Designing a minibinder against a Pseudothermotoga TPR protein

The target is a tetratricopeptide TPR_1 repeat-containing protein from Pseudothermotoga: MSIEEIFQKAVQLSQDGQFEEAEKLYKQCLEIEPGHPEIWNNLGNIYRRVGQIAKSIEAYQKAIELDSSYAPAYLNLACTLLTIDRYDMAKLVLLKLVNMNFQVAKSLAMLVVCHLQLNEQIEALKLFRENKDNQEFLNELEEYGVLNYLFELDKQWSMI

The starting design is a minibinder of 85 residues: SVYDANGRESKVLDENEVLERFRIRLNFLPKGVLLRLERIAKAYYVKGESRETFRRNARELARDFPRDLKSILERFEREMREAHA

A model of the two together, with the target as the first chain:
Amino acid sequence: MSIEEIFQKAVQLSQDGQFEEAEKLYKQCLEIEPGHPEIWNNLGNIYRRVGQIAKSIEAYQKAIELDSSYAPAYLNLACTLLTIDRYDMAKLVLLKLVNMNFQVAKSLAMLVVCHLQLNEQIEALKLFRENKDNQEFLNELEEYGVLNYLFELDKQWSMI
Amino acid sequence: SVYDANGRESKVLDENEVLERFRIRLNFLPKGVLLRLERIAKAYYVKGESRETFRRNARELARDFPRDLKSILERFEREMREAHA
Repeated sequence: MSIEEIFQKAVQLSQDGQFEEAEKLYKQCLEIEPGHPEIWNNLGNIYRRVGQIAKSIEAYQKAIELDSSYAPAYLNLACTLLTIDRYDMAKLVLLKLVNMNFQVAKSLAMLVVCHLQLNEQIEALKLFRENKDNQEFLNELEEYGVLNYLFELDKQWSMI
Repeated sequence: SVYDANGRESKVLDENEVLERFRIRLNFLPKGVLLRLERIAKAYYVKGESRETFRRNARELARDFPRDLKSILERFEREMREAHA
């Protein structure tokens, strides 16, 4: 089986929820092509699904080391860091990601959430005011349940 | 959510993401809800108001803010069900 065939089988196994088997095949691919950021990103996704959070972070970081412009790994890393309350680290990752023109509405919404969780209201409000005409951004904020809070915060600061 | 090389999103939230969003939604409830809860609890547990008064005040709070709390709980149940599907 070629490396391309092994890779595509691993992708299919992961989509089917057969994570242990997919992991084995991805690791076989890495024995042949160790510098492949997509494989590391996909391993990170598997580790995330099976609840191995430390391994997922390591895998996404490896993808970024191999290709510092590989935007999917930045977004996945930020999402993962949010689930363990590392808003400080997620903020740093998202600040790089928003400059990559990748999933911008989601990245900005997550950055606003990080600012709010870090008690950085001025920074959160600035991003909100700059982007509040973008419906996709507003929809992403509502997925976290912070949209009404931000409207009220904006109103309060406008009275000053 | 997890993203592949093409930026395509798996739409299904995993359990940890569902818990995170639930926690954030609760954390940013309107401040008036939290202040009323605190006053109701203090009146009962610290100042010794009757259990009947506590229950009445709790029912009034739930009546005044049923959309916020109900919506959060319904989203949590739906998202957790989808995460386990």

The site spans several target helices. The binder's opening loop lies along the target's Asn41, Asn45, Asn76 and Lys106, and its first helix runs from the target's Arg48 past Leu82 and Thr83 to Tyr144 and Tyr149. Every structure and outcome here is computed, and none has been measured. Each mutant is compared with the parent sequence, meaning the best design so far, and all substitutions are in the binder.

What happens if we change Glu17 to Trp, in the first helix?

Prediction: The mutant is a far poorer predicted binder. Glu17 forms a salt bridge with target Arg48, and with Trp the binder cannot be placed reliably at all. Lost charge pairing and added bulk may both contribute.

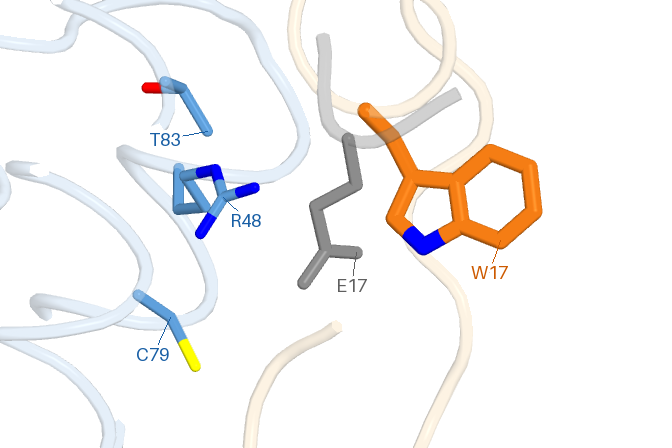
Glu17 to Trp, with the old side chain gray, the new one orange, and target Arg48, Cys79 and Thr83 blue. Each close-up shows one of several predicted models, with close polar atoms joined by dashes; only those that persist from model to model count as bonds in the text.

What about Leu13 to Pro in the loop, together with Glu20 to Phe in the first helix?

Prediction: The pair is predicted to improve binding and gives us a new parent sequence. Glu20 rests against target Leu82 and Thr83; Phe keeps these neighbours and also reaches target Tyr87 and Tyr144. Pro13 only grazes target Arg49, where Leu had no stable partner. An aromatic ring plausibly suits this largely nonpolar patch better than an acid, though neither substitution is tested alone.

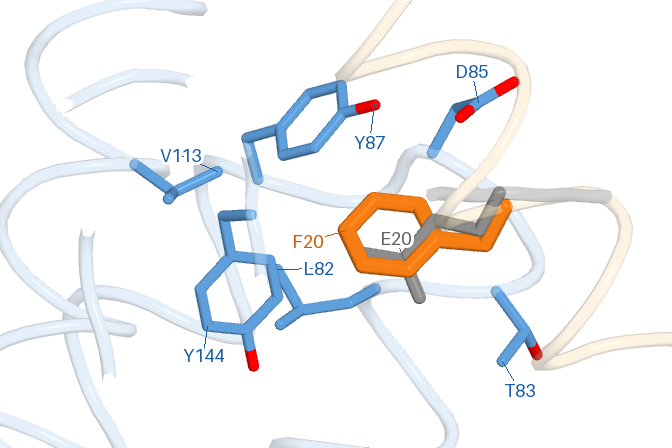
Glu20 to Phe, among target Leu82, Thr83, Tyr87 and Tyr144.

Suppose we combine Val2 to Asp, Asn16 to Tyr and Leu73 to Phe. Which way does it go?

Prediction: These substitutions are predicted to impair binding. In the loop, Asp2 keeps Val's contact with target Asn45 but trades contact with target Arg48 for a salt bridge to Arg49. Tyr16 adds target Gly51 to its contact with Thr83, and position 73 stays off the interface. A new salt bridge does not guarantee a better design.

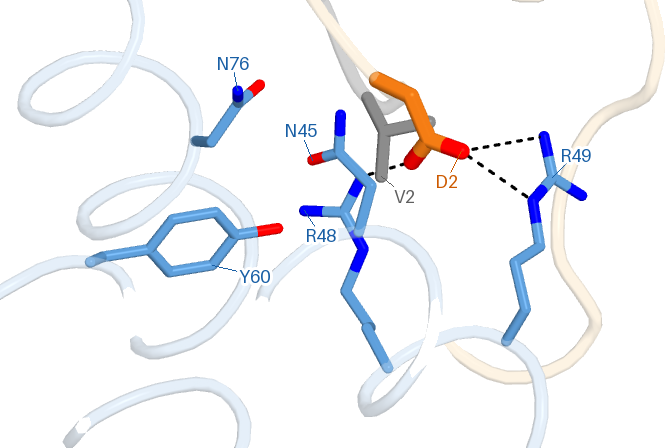
Val2 to Asp, near target Asn45, Arg48 and Arg49.

How does Asn16 to Tyr fare by itself?

Prediction: This too is a poorer predicted binder, so it may account for some of the previous loss. At the start of the first helix, Asn touches target Thr83, while Tyr also reaches target Gly51 and Ile53. The contacts do not explain the decline.

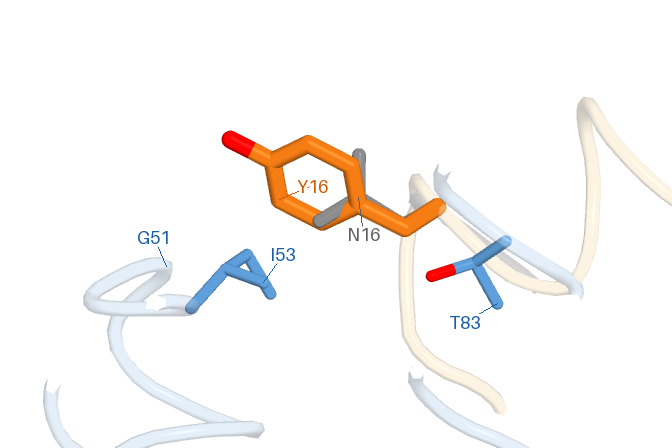
Asn16 to Tyr, beside target Gly51, Ile53 and Thr83.

Further along that helix, what does Phe28 to Tyr do?

Prediction: Predicted binding is about the same, and the parent sequence stands. Either ring sits against target Leu116, Val146 and Tyr149. Tyr also touches and hydrogen bonds to target Gln117, a gain perhaps offset by the cost of taking its hydroxyl out of water.

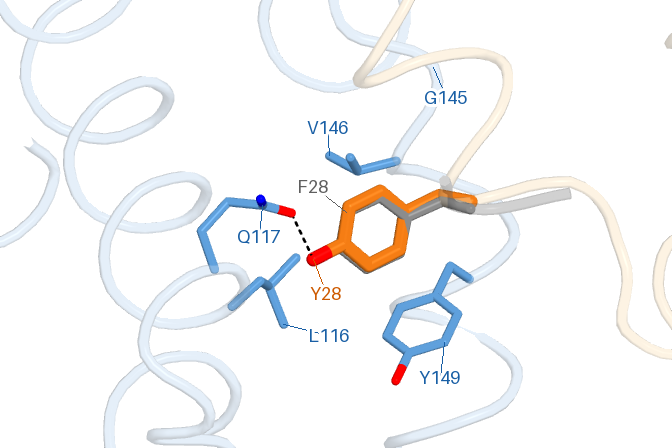
Phe28 to Tyr, with target Leu116, Gln117, Val146 and Tyr149.

What do you expect from Tyr3 to Phe, Asp14 to Ser and Phe20 to Tyr together?

Prediction: The combination is predicted to impair binding. Phe3 preserves the contacts of Tyr3, but Ser14 gives up the loop's salt bridge to target Arg48. Tyr20 gains a hydrogen bond to target Tyr144 and loses touch with target Tyr87. The missing salt bridge is a reasonable suspect, although the effects cannot be separated.

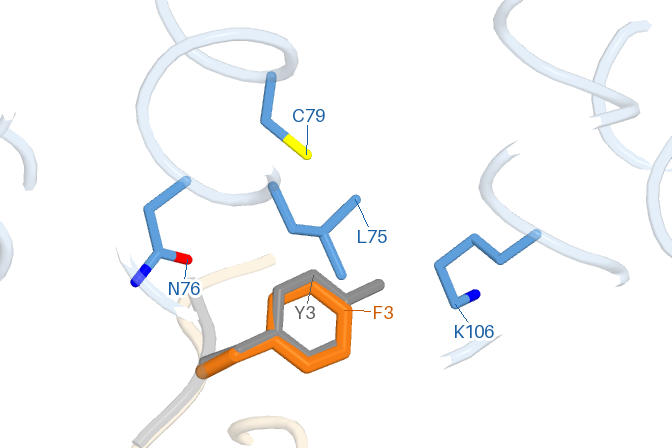
Tyr3 to Phe, with target Leu75, Asn76, Cys79 and Lys106.

And if we change Phe28 to Met?

Prediction: We get a poorer predicted binder. Met still meets target Val146 and Tyr149 but no longer reaches target Leu116. A broad, rigid ring probably fills this surface better than a slender, flexible chain.

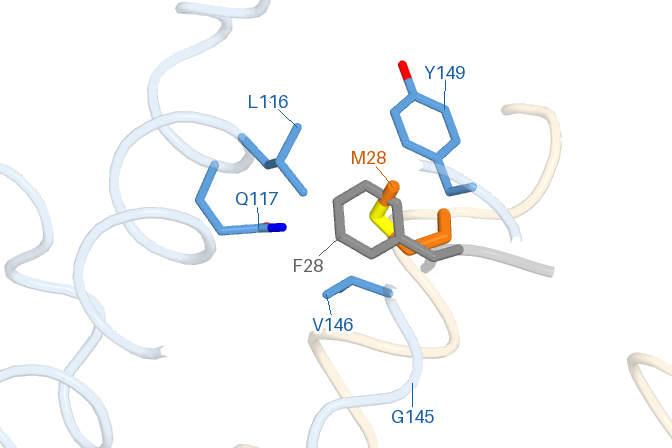
Phe28 to Met, with target Leu116, Val146 and Tyr149.

What if Phe28 to Met comes with Ser1 to Ile and Arg21 to Trp?

Prediction: This set is predicted to impair binding severely. In the parent sequence, Ser1 only brushes the target, Arg21 lies against target Tyr144 and Phe28 occupies its nonpolar patch. The mutant has no dependable bound arrangement to inspect. Since Met28 alone costs less, one or both of the other substitutions probably add to the damage.

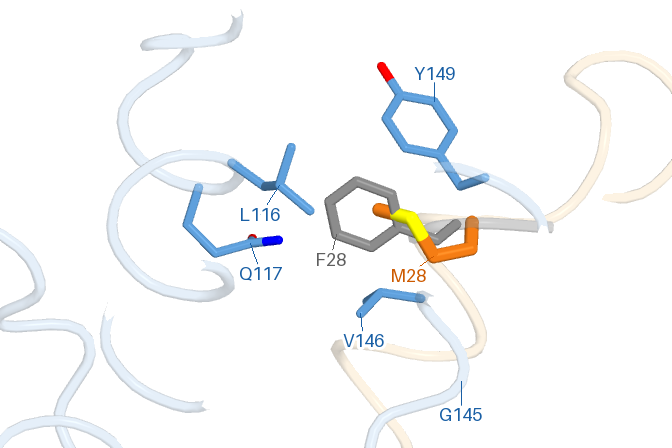
Phe28 to Met, shown with target Leu116, Gln117, Val146 and Tyr149.

Now take Ala5 to Met and Glu9 to Leu in the loop, with Asn27 to Phe in the first helix. What follows?

Prediction: The result is a poorer predicted binder. Met5 stays against target Glu38 and exchanges target Tyr70 for Phe7. Leu9 loses the salt bridge to target Lys106, and Phe27 merely skims target Gln117, to which Asn was hydrogen bonded. Leaving these polar groups without their partners may explain the loss.

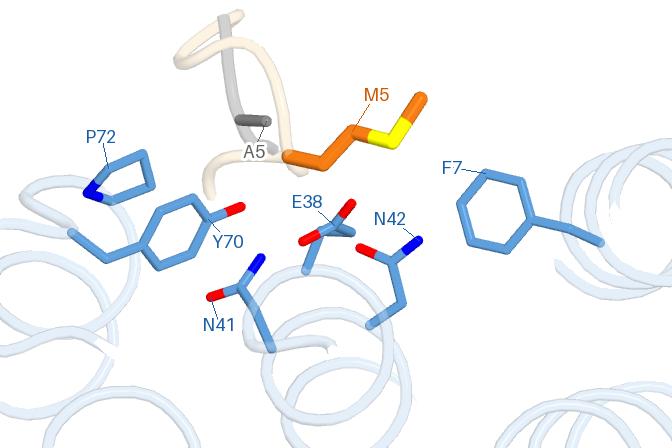
Ala5 to Met, near target Phe7, Glu38 and Tyr70.

How about Val2 to Ile, Phe28 to Tyr and Lys47 to Gly?

Prediction: This is a better predicted binder, and all three substitutions are carried forward. Ile2 keeps Val's contacts with target Asn45 and Arg48 and extends to Arg49. Nearby, binder Ser10 gains a hydrogen bond to target Arg49, and the backbone of binder Ala5 to target Tyr70. Tyr28 again bonds to target Gln117, while position 47 has no lasting contact either way. Tyr28 alone was neutral, which makes Ile2 a plausible contributor.

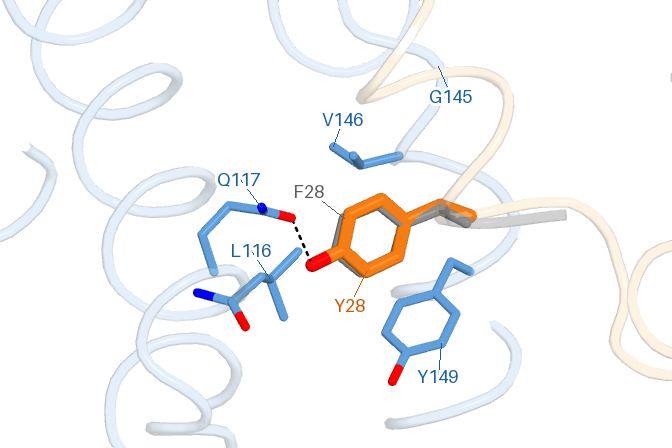
Phe28 to Tyr, among target Leu116, Gln117, Val146 and Tyr149.

What comes of changing Leu34 to Ala, in the first helix?

Prediction: It is predicted to improve binding, and Ala34 joins the parent sequence. Neither side chain holds a contact with the target. Elsewhere, binder Val12 settles against target Arg49 and binder Tyr3 against target Gln103, while other contacts lapse. The effect seems indirect, and the contacts offer no clear cause.

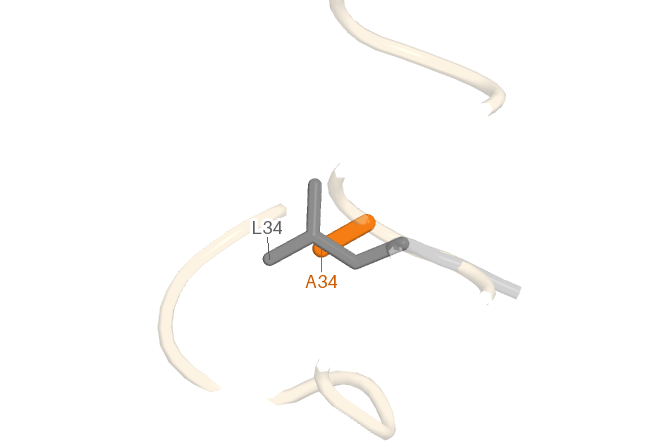
Leu34 to Ala, with the old binder laid onto the new pose and no target residue close enough to draw.

Back in the loop, what do Tyr3 to Asn and Asp4 to Trp do?

Prediction: They make a much poorer predicted binder. Tyr3 lies against target Leu75, Asn76, Gln103 and Lys106, with its backbone hydrogen bonded to target Asn41, Asn45 and Asn76. Asn3 keeps none of this. Whereas Asp4 made only glancing contacts, Trp4 engages target Ile3, Phe7, His36, Glu38 and Ile39. The binder shifts, and its Ile2 leaves target Asn45 and Arg48. The new patch apparently cannot repay the loss of the loop's original seat.

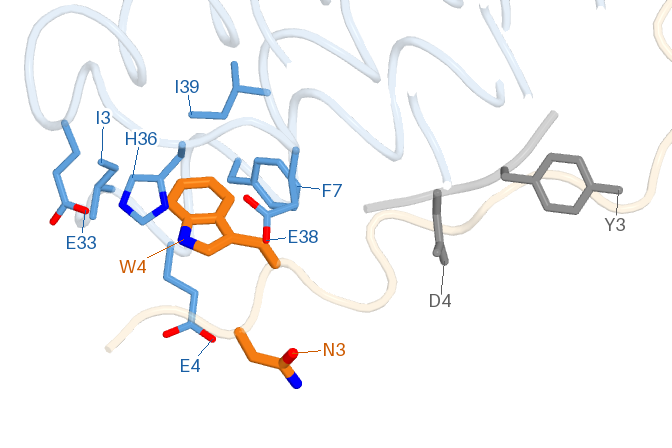
Tyr3 to Asn and Asp4 to Trp, with the old binder laid onto the new pose, near target Ile3, Glu4, Phe7 and His36.

In the second helix, what is the effect of Glu74 to Asp?

Prediction: Modelled binding is essentially unchanged, so Glu74 stays. The charge is conserved, and neither residue has a regular partner on the target.

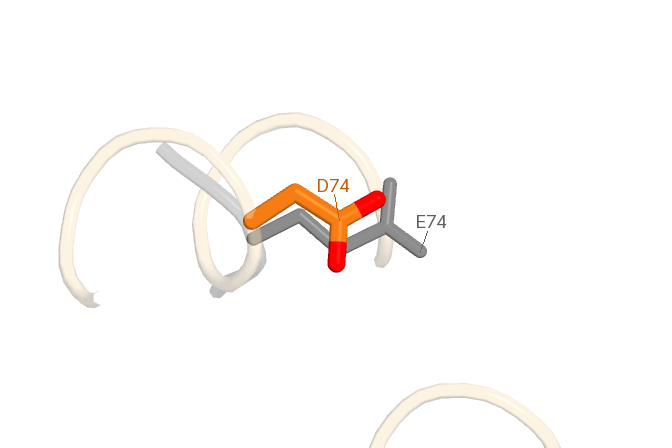
Glu74 to Asp, with no target residue close enough to draw.

Where do Asp4 to Ala, Arg25 to His and Arg75 to Gly take us?

Prediction: Together they are predicted to impair binding greatly. His25 remains beside target Tyr144 and Gly145 but loses Arg's salt bridge and hydrogen bond to target Glu142. Gly75 loses the salt bridge to target Glu143, and Ala4 drops the light contacts of Asp. The binder shifts, again pulling its Ile2 off target Asn45 and Arg48. This acidic stretch of the target may need positive partners, though Asp4 could also help shape the loop.

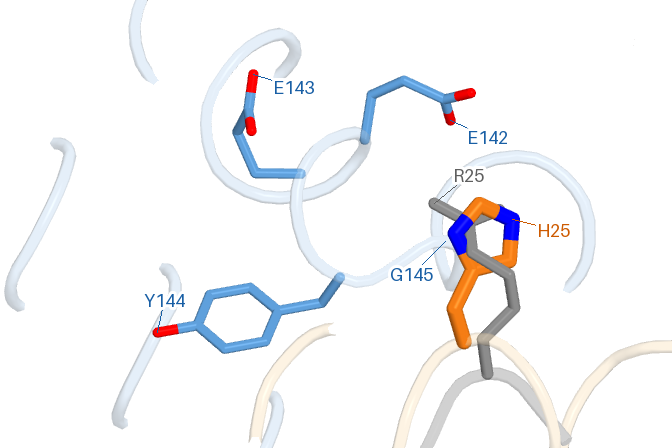
Arg25 to His, beside target Glu142, Glu143, Tyr144 and Gly145.

What happens with Val46 to Glu, late in the first helix?

Prediction: Predicted binding holds about level, and the substitution is not kept. Neither Val nor Glu engages the target. Binder Tyr3 loses its contact with target Gln103, at no evident cost.

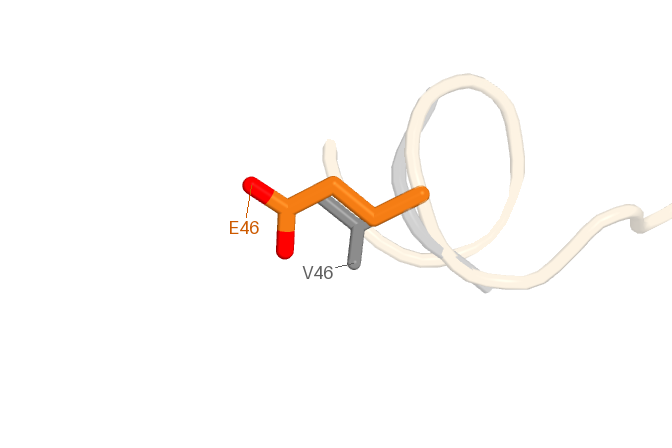
Val46 to Glu, with no target residue near enough to show.

What if we return Ile2 to Val?

Prediction: The reversal is predicted to impair binding. Val still touches target Asn45 and Arg48 but falls short of Arg49. Backbone hydrogen bonds also vanish, from binder Ala5 to target Asn42 and Tyr70 and from binder Pro13 to target Arg49. This mutant isolates position 2, and suggests that the extra methyl group of Ile helps seat the surrounding loop.

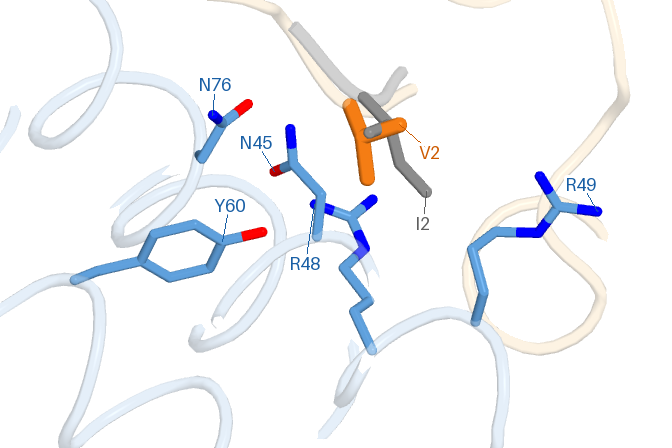
Ile2 to Val, near target Asn45, Arg48 and Arg49.

How does the design respond to Pro30 to Val, within the first helix?

Prediction: The mutant is a better predicted binder and becomes the parent sequence. Position 30 has no persistent target contact before or after, but binder Arg21 and Arg25 now hydrogen bond to the backbone of target Glu143, amid other small exchanges. Proline lacks the amide hydrogen that a regular helix uses, so replacing it may let this helix sit more favorably.

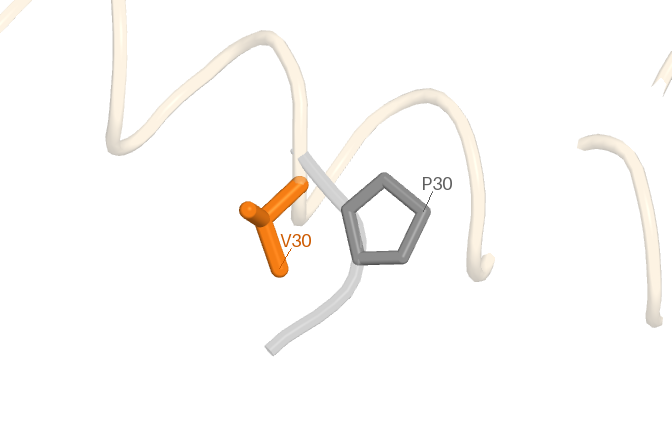
Pro30 to Val, with no target residue within drawing range.

What would you say to Tyr3 to Leu with Arg25 to Leu?

Prediction: This pair is predicted to impair binding. Leu3 retains the backbone hydrogen bonds and the contact with target Leu75, but leans on target Pro72 and Phe102 instead of Asn76 and Lys106. Leu25 lies against target Tyr144 and Gly145 and bonds backbone to backbone with the former, while the hydrogen bonds from binder positions 21 and 25 to target Glu143 disappear. Losing either the ring or the Arg could be responsible.

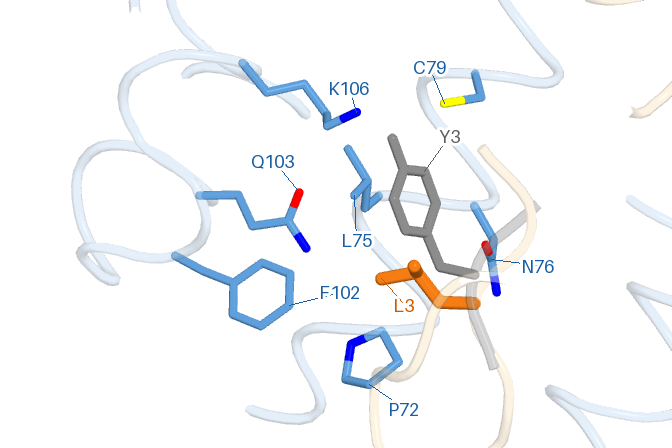
Tyr3 to Leu, with target Pro72, Leu75, Asn76, Phe102 and Lys106.

The best design overall carries Val2 to Ile, Leu13 to Pro, Glu20 to Phe, Phe28 to Tyr, Pro30 to Val, Leu34 to Ala and Lys47 to Gly. It is a far better predicted binder than the starting design, and its interface is modelled with confidence.

Its sequence is: SIYDANGRESKVPDENEVLFRFRIRLNYLVKGVALRLERIAKAYYVGGESRETFRRNARELARDFPRDLKSILERFEREMREAHA

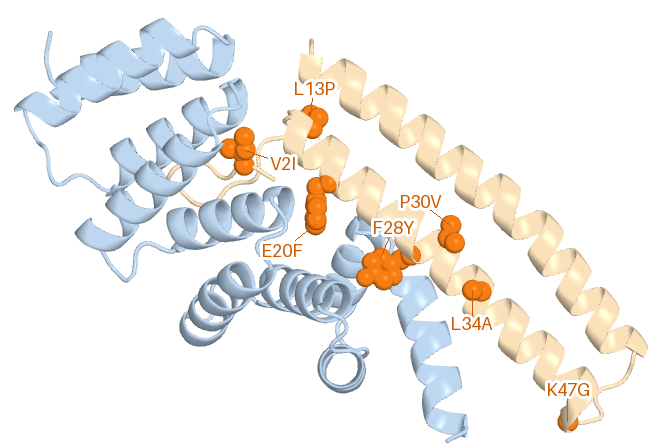
The whole final complex, with the target pale blue, the binder pale orange and the side chains that differ from the start as orange spheres.

So what does this target want from a binder? In the loop, the predictions favor Ile over Val at position 2, against target Asn45, Arg48 and Arg49, and a backbone at position 3 that bonds to target Asn41, Asn45 and Asn76. Tyr is the safest side chain there, though it was never replaced alone. Along the first helix they favor aromatic rings: Phe20 among target Leu82, Tyr87 and Tyr144, and Phe or Tyr at position 28 against target Leu116, Val146 and Tyr149. They also favor Val over Pro at position 30 and Ala over Leu at 34, both off the interface. In the final model this helix stays in contact as far as binder Leu35 and Arg39, which meet target Glu152.

Around these contacts, the predictions favor keeping complementary charges: binder Glu9 for target Lys106, binder Asp14 and Glu17 for target Arg48, and binder Arg21, Arg25 and Arg75 near target Glu143. Most of that evidence comes from combined substitutions. They argue against trading those charges for neutral or bulky nonpolar side chains, against Tyr at position 16 or Met at 28, and against changes that draw the opening loop away from the target's asparagines.